# Mutating a nanobody against Helicobacter TsaE

The target was Helicobacter TsaE, a protein involved in making the tRNA modification threonylcarbamoyladenosine.

Target sequence: MRLQASLENLGPVLESLHAKIASHPLPLVFLLQGDLASGKTTLVQRFCAALNAPHATSPTFSLLHTYQAPKFNIYHYDFYLKSLPELVALGVLEHLELEGVHFVEWGGGLKEMLIQAGFKVCVVGLTRLDQDRLYEIVDG

Starting nanobody (VHH) sequence: QLQLVESGGGLVQAGGSLRLSCTASGSTFTMGWFRQGPGKEREFVAVISLRFGIIYYVDSVKGRFTISRDNAKNTLYLQMNSLKSEDTAVYYCAAVERGEELQRYWGKGTRVTVSS

Modelled complex:
Amino acid sequence: MRLQASLENLGPVLESLHAKIASHPLPLVFLLQGDLASGKTTLVQRFCAALNAPHATSPTFSLLHTYQAPKFNIYHYDFYLKSLPELVALGVLEHLELEGVHFVEWGGGLKEMLIQAGFKVCVVGLTRLDQDRLYEIVDG
Amino acid sequence: QLQLVESGGGLVQAGGSLRLSCTASGSTFTMGWFRQGPGKEREFVAVISLRFGIIYYVDSVKGRFTISRDNAKNTLYLQMNSLKSEDTAVYYCAAVERGEELQRYWGKGTRVTVSS
Repeated sequence: MRLQASLENLGPVLESLHAKIASHPLPLVFLLQGDLASGKTTLVQRFCAALNAPHATSPTFSLLHTYQAPKFNIYHYDFYLKSLPELVALGVLEHLELEGVHFVEWGGGLKEMLIQAGFKVCVVGLTRLDQDRLYEIVDG
Repeated sequence: QLQLVESGGGLVQAGGSLRLSCTASGSTFTMGWFRQGPGKEREFVAVISLRFGIIYYVDSVKGRFTISRDNAKNTLYLQMNSLKSEDTAVYYCAAVERGEELQRYWGKGTRVTVSS
């Protein structure tokens, strides 16, 4: 699925994320792919804001932000400076098993491992255009 | 509170072998080894997660070190063969406790010194 949208009109993109959530069992992992400043964090923040989900910080893992929505928890991870084996050794897979919706930034290489371990994964590609962004949402 | 106790460190000649052990006081999922050499940051060595079918090694130890687990003894092992001076470090056991919160635990470490 491909969508072109501005940051000020993300409604269709958010609807597509909700359609994926409705069609997959939880936990569901969204792997966010895109360059720095491509809008990955903004997309998650807008998704959470549209659900009026209060933000909570993880007391034990500073790379994790937790939001409570009425129907599920939302977990947002930023792995920008972490290697894949280090993340595994620190328990990232165990956390991704928590019921809810998981948004992962900079999880390069996790896709193959998550699929092998039985997780449900969608890849969300963000590409900057002149005025808008291209959003590509694909089942892994 | 999960407790991790390492043992098996010591002084060994280059080319020699050591086996490190880490006994956990409770149920764990993923376990692994990290090390910190003199003047260096703590670095990943190896991880085992039987639940997910995963074993990884850092490239510098691949083929020389073997991570394993004895479920009956709740003990993690690191068999270190063909040791090099670059392997000199304090080795730390790390584990993830069974539970809903992401919580990592560290042992106090065991010293390995590889002499020429």

The site centered on a largely helical stretch of the target, L84 to L98, where nonpolar residues lay beside the acidic E94 and E97. Target T60, F61 and L64 formed one neighboring patch, and M113, L114, A117 and F119 another. Numbering is sequential along each chain and follows no antibody scheme.

All structures and binding changes came from computational prediction, and none was measured. Each trial mutated the best design so far, the incumbent, and was compared with it.

## Trial 1: I to V at position 54

Predicted affinity improved with I to V at position 54, and this variant became the incumbent. Isoleucine had rested against target V88 and M113, whereas valine, one carbon smaller, kept only V88. Nearby, binder R51 gained packing against target E97 and F119 and a hydrogen bond to the A117 backbone, though binder F52 and L102 lost some contact. The smaller side chain may have let this loop settle more favorably.

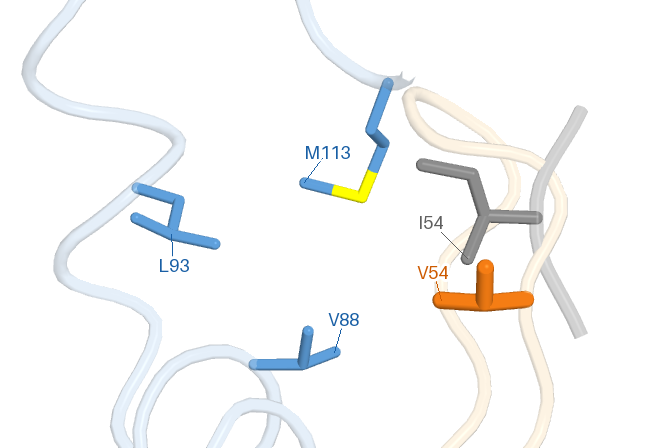
I to V at position 54, with the old side chain gray, the new one orange, and target V88, L93 and M113 blue. The close-ups each come from a single predicted structure, whose polar contacts are dashed; the text counts only contacts that most of the models share.

## Trial 2: E to P at position 100

The change from E to P at position 100 was neutral for predicted binding. Glutamate had only grazed target H95 and L98, and proline grazed L98, so there was apparently little to lose. The incumbent stayed.

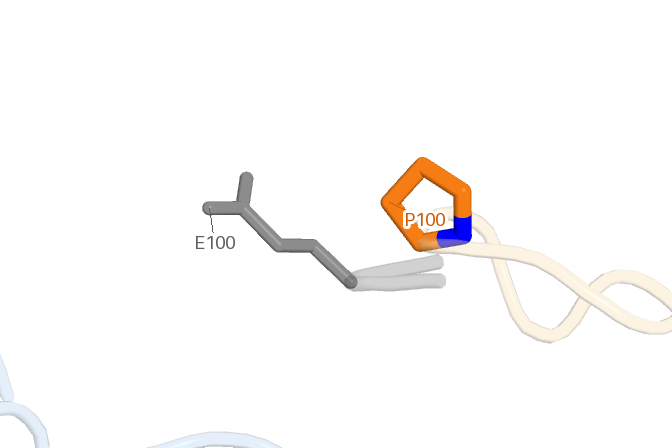
E to P at position 100, with the old binder overlaid on the new pose and no target residue near enough to draw.

## Trial 3: L to H at position 102

The binder carrying L to H at position 102 roughly matched the incumbent in modeled binding and was not adopted. Leucine had nestled against target F61, L64, V92 and H95, with its backbone hydrogen-bonded to T60. The more polar histidine lay against target E94 and H95 instead, and binder V96 also reached E94. The new contacts may have offset those lost.

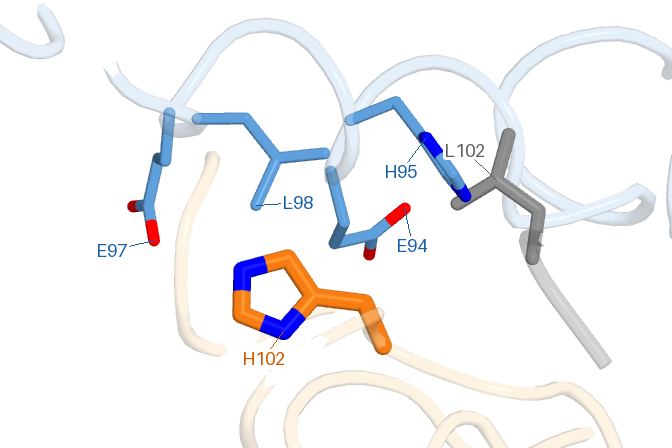
L to H at position 102 near target E94, H95, E97 and L98, with the old binder overlaid on the new pose.

## Trial 4: V to L at position 96, L to M at 102, R to A at 104

Modeled together, V to L at position 96, L to M at 102 and R to A at 104 appeared to impair binding severely. Binder V96 had sat against target G91, L102 had occupied the patch around target F61, and R104 had made only glancing contact. The variant could not be placed reliably and was discarded. A larger residue may have crowded G91, but no mutation could be singled out.

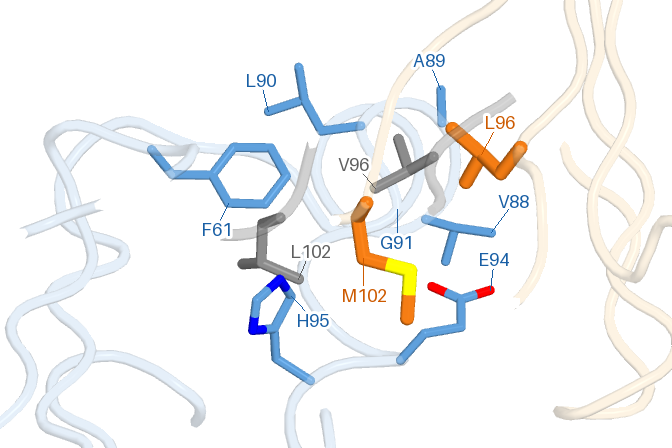
L to M at position 102 and V to L at 96, near target F61, G91, E94 and H95.

## Trial 5: F to L at position 29, F to P at 52, L to A at 102

The variant with F to L at position 29, F to P at 52 and L to A at 102 was dropped, with far worse predicted binding. Binder F29 had merely brushed target E94, but F52 had covered target L93, M113, A117 and F119. No dependable pose emerged. Shrinking both F52 and L102 plausibly removed too much of the binder's nonpolar surface, and proline may have distorted its loop.

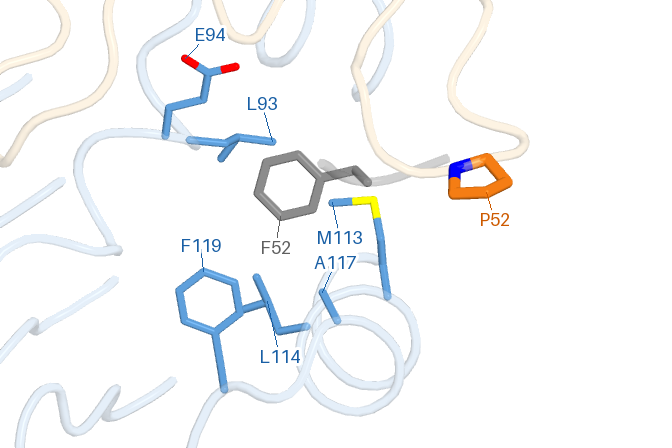
F to P at position 52, overlaid on the earlier pose near target L93, M113, A117 and F119.

## Trial 6: T to K at position 30, F to M at 52, V to I at 96

Predicted affinity fell sharply with T to K at position 30, F to M at 52 and V to I at 96, so the incumbent remained. Binder T30 had hydrogen-bonded to target E94 through both backbone and side chain. Lysine offered a complementary charge but lacked the short-reaching hydroxyl, and methionine lacked phenylalanine's flat ring. Without a trustworthy pose, the cause stayed unresolved.

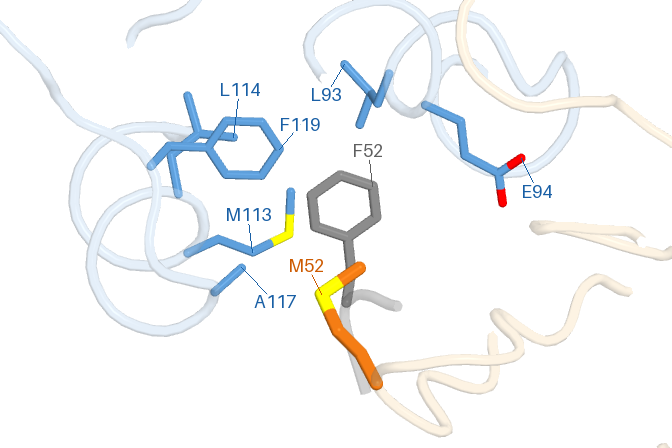
F to M at position 52, overlaid on the earlier pose near target L93, M113, A117 and F119.

## Trial 7: R to A at position 98

The change from R to A at position 98 made little difference to computed binding and was not kept. Arginine had formed a salt bridge with target E97, while alanine made no lasting contact. The bridge may have been dispensable because binder R51 also paired with E97.

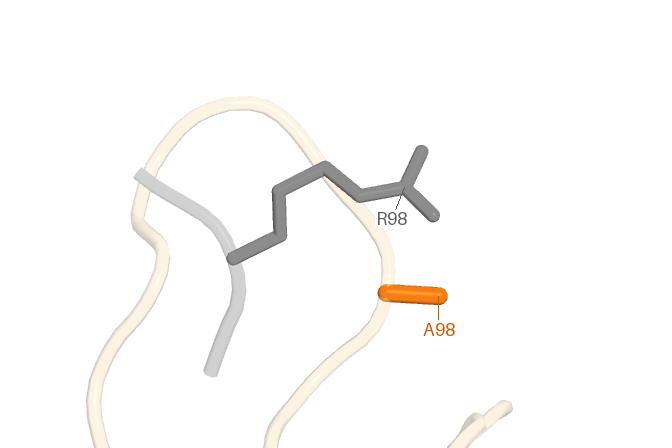
R to A at position 98, with the old binder overlaid on the new pose and no target residue near enough to draw.

## Trial 8: R to V at position 51, E to Q at 101, R to G at 104

The binder carrying R to V at position 51, E to Q at 101 and R to G at 104 was predicted to fall far short of the incumbent. Binder E101 and R104 had scarcely met the target, whereas R51 had bonded to target E97 and the A117 backbone. Valine's side chain could do neither, making it the likeliest cause, although the mutation was not isolated and the variant's pose was uncertain.

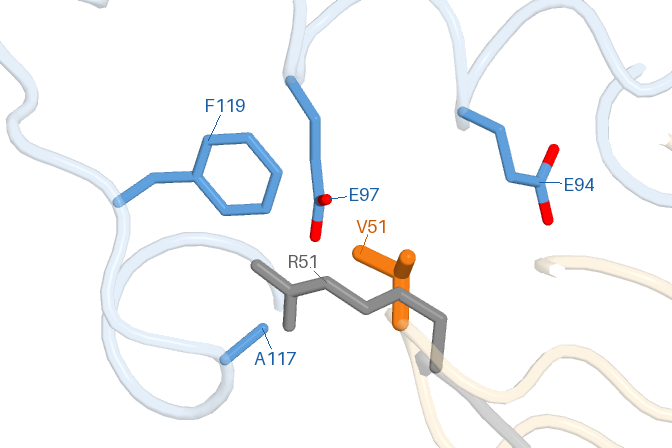
R to V at position 51 near target E94, E97, A117 and F119.

## Trial 9: S to G at position 49, V to I at 54, L to F at 102

When S to G at position 49, V to I at 54 and L to F at 102 were modeled, binding appeared much weaker, and the set was rejected. Binder S49 had only skimmed target V88 and E94. Isoleucine reversed the earlier gain, and phenylalanine may have been too bulky beside target F61, but there was no reliable pose to separate these effects.

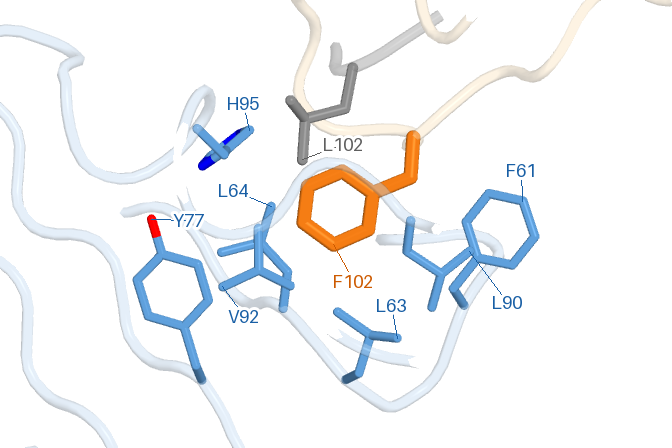
L to F at position 102 near target F61, L64, V92 and H95.

## Trial 10: R to I at position 104

The variant with R to I at position 104 brought no clear predicted gain or loss, so arginine stayed. Isoleucine packed against target T60 and L90, which arginine had only brushed. However, binder R51 lost target F119 and binder V54 lost target V88, perhaps canceling the benefit.

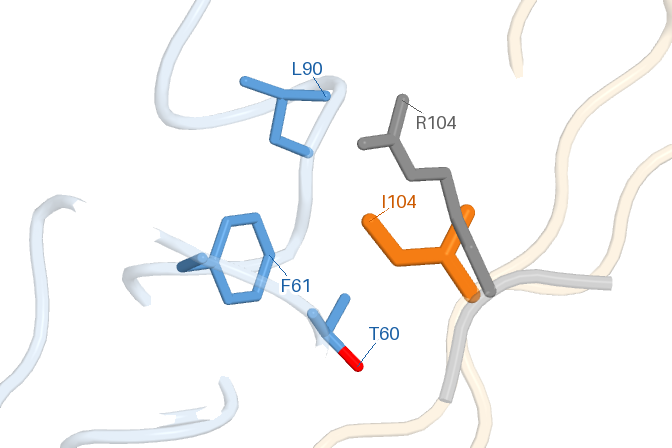
R to I at position 104 near target T60, F61 and L90.

## Trial 11: V to S at position 54

Predicted affinity dropped steeply with V to S at position 54, and valine was retained. Serine hardly reached target V88, where valine had packed, although binder S49 gained a hydrogen bond to target E94. The V88 contact had been lost harmlessly in trial 10, so the cost may instead have come from placing a hydroxyl in nonpolar surroundings.

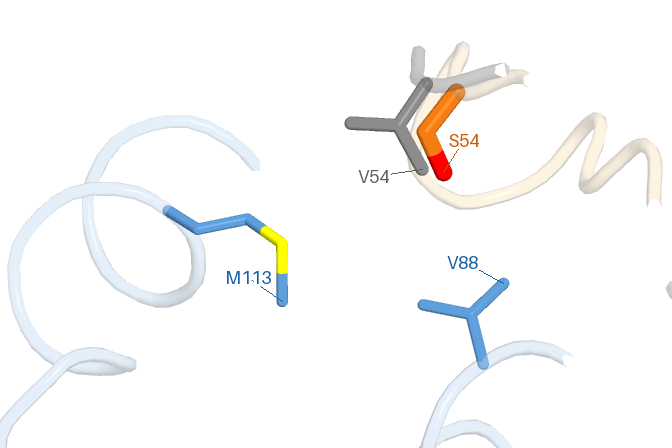
V to S at position 54 near target V88 and M113.

## Trial 12: F to W at position 29, T to S at 30, E to P at 100

The combined change of F to W at position 29, T to S at 30 and E to P at 100 helped predicted binding, and all three joined V54 in the new incumbent. Where phenylalanine had grazed target E94, the larger tryptophan spread across G91, E94, H95, E97 and L98. Serine exchanged threonine's hydrogen bonds to target E94 for bonds to the V88 and A89 backbone. Proline's backbone accepted a hydrogen bond from target H95.

Binder S49 and R51 also engaged target E94, while some packing on V88 and A89 disappeared. Proline alone had been neutral, suggesting that the gain needed at least one of the other mutations.

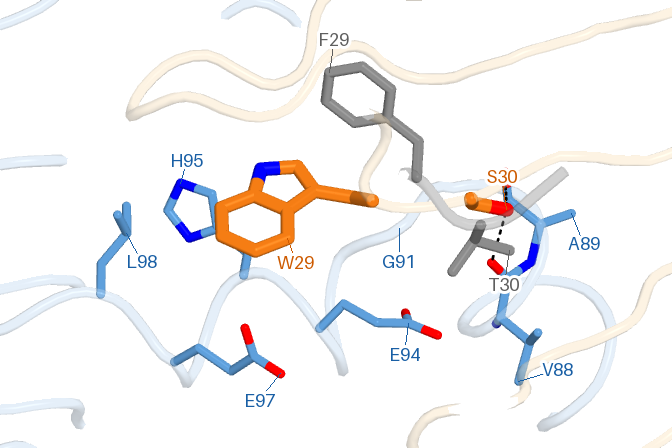
F to W at position 29 and T to S at 30 near target V88, A89, E94 and H95, with the old binder overlaid on the new pose.

## Trial 13: R to Y at position 104

The binder carrying R to Y at position 104 greatly underperformed the new incumbent in predicted binding. Tyrosine preserved the hydrogen bond that arginine now made to the target A89 backbone, and it added packing on A89 and L90. Elsewhere, binder W29 lost target G91, and binder R51 lost packing on target A117 and F119. A shifted fit was possible, but the contacts did not fully explain so large a decline.

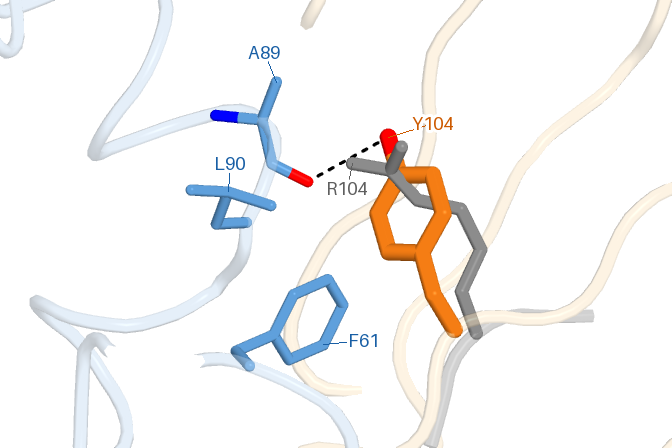
R to Y at position 104 near target F61, A89 and L90.

## Trial 14: W to Y at position 29, S to T at 30, R to E at 104

The variant with W to Y at position 29, S to T at 30 and R to E at 104 was set aside, with much poorer computed binding. Tyrosine retained only target E94 from tryptophan's broad footprint, and threonine returned to bonding with E94. Glutamate lost the bond to the target A89 backbone and brought negative charge toward an acidic site. Any of these could have contributed.

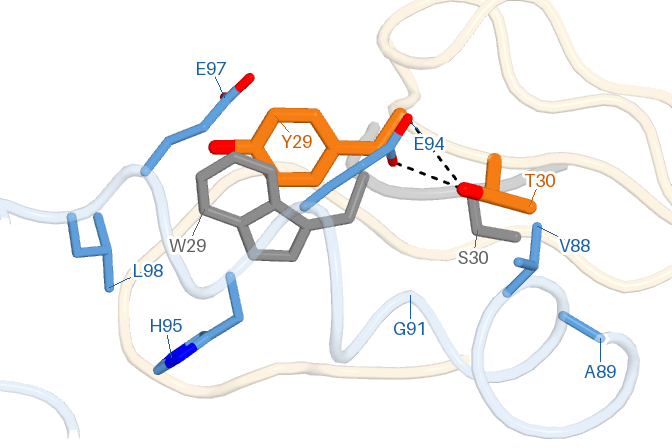
W to Y at position 29 and S to T at 30, near target V88, A89, E94 and H95.

## Trial 15: W to D at position 29

Modeled alone, W to D at position 29 appeared to weaken binding greatly, and the incumbent stood. Tryptophan's wide contact shrank to target E94 only, and binder S30 and S49 lost hydrogen bonds to target A89 and E94, respectively. Both lost surface and repulsion between acidic side chains probably mattered.

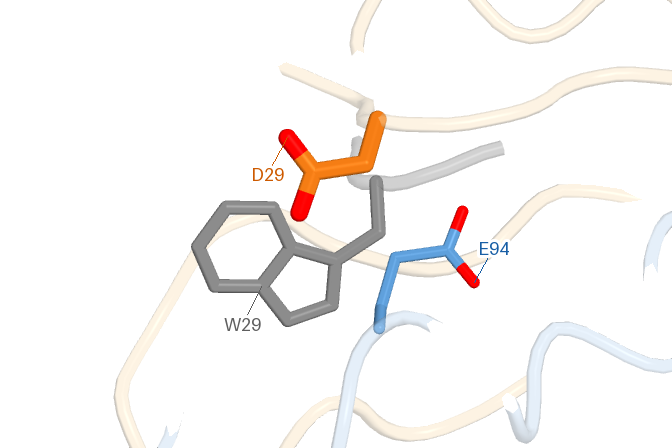
W to D at position 29 beside target E94, with the old binder overlaid on the new pose.

## The resulting design

The best design carried I to V at position 54, F to W at 29, T to S at 30 and E to P at 100. Its predicted binding was far better than the starting nanobody's, and its interface was modeled with moderate confidence.

Final sequence: QLQLVESGGGLVQAGGSLRLSCTASGSTWSMGWFRQGPGKEREFVAVISLRFGVIYYVDSVKGRFTISRDNAKNTLYLQMNSLKSEDTAVYYCAAVERGPELQRYWGKGTRVTVSS

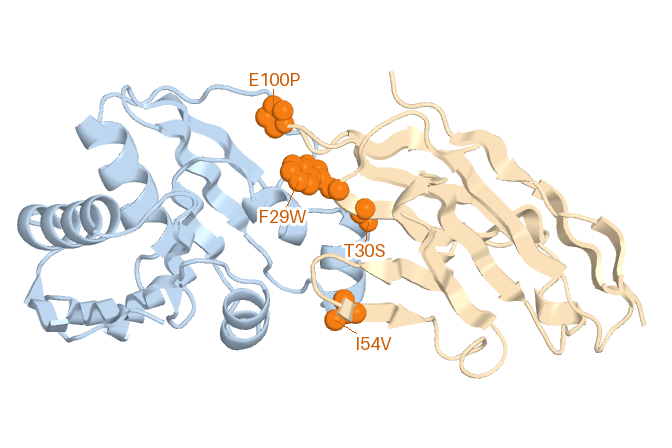
The whole final complex, with the target pale blue, the binder pale orange and the side chains that differ from the start as orange spheres.

## What TsaE wants from a binder

The predictions favored a broad tryptophan at binder position 29, lying across target G91 to L98. It was accompanied by small hydrogen-bonding serines at 30 and 49 and proline at 100, though their separate benefits were not established. Around target F119, the favored arrangement was an aromatic residue at binder position 52, a compact nonpolar valine at 54, and arginine at 51 pairing with target E97. Binder L102 covered the target F61 patch, although histidine was tolerated there, as was alanine at 98.

The predictions disfavored aspartate at 29, serine at 54 and tyrosine at 104, each tested alone. Every combination that replaced binder R51, F52 or L102 also fared much worse, which argued for caution at those positions.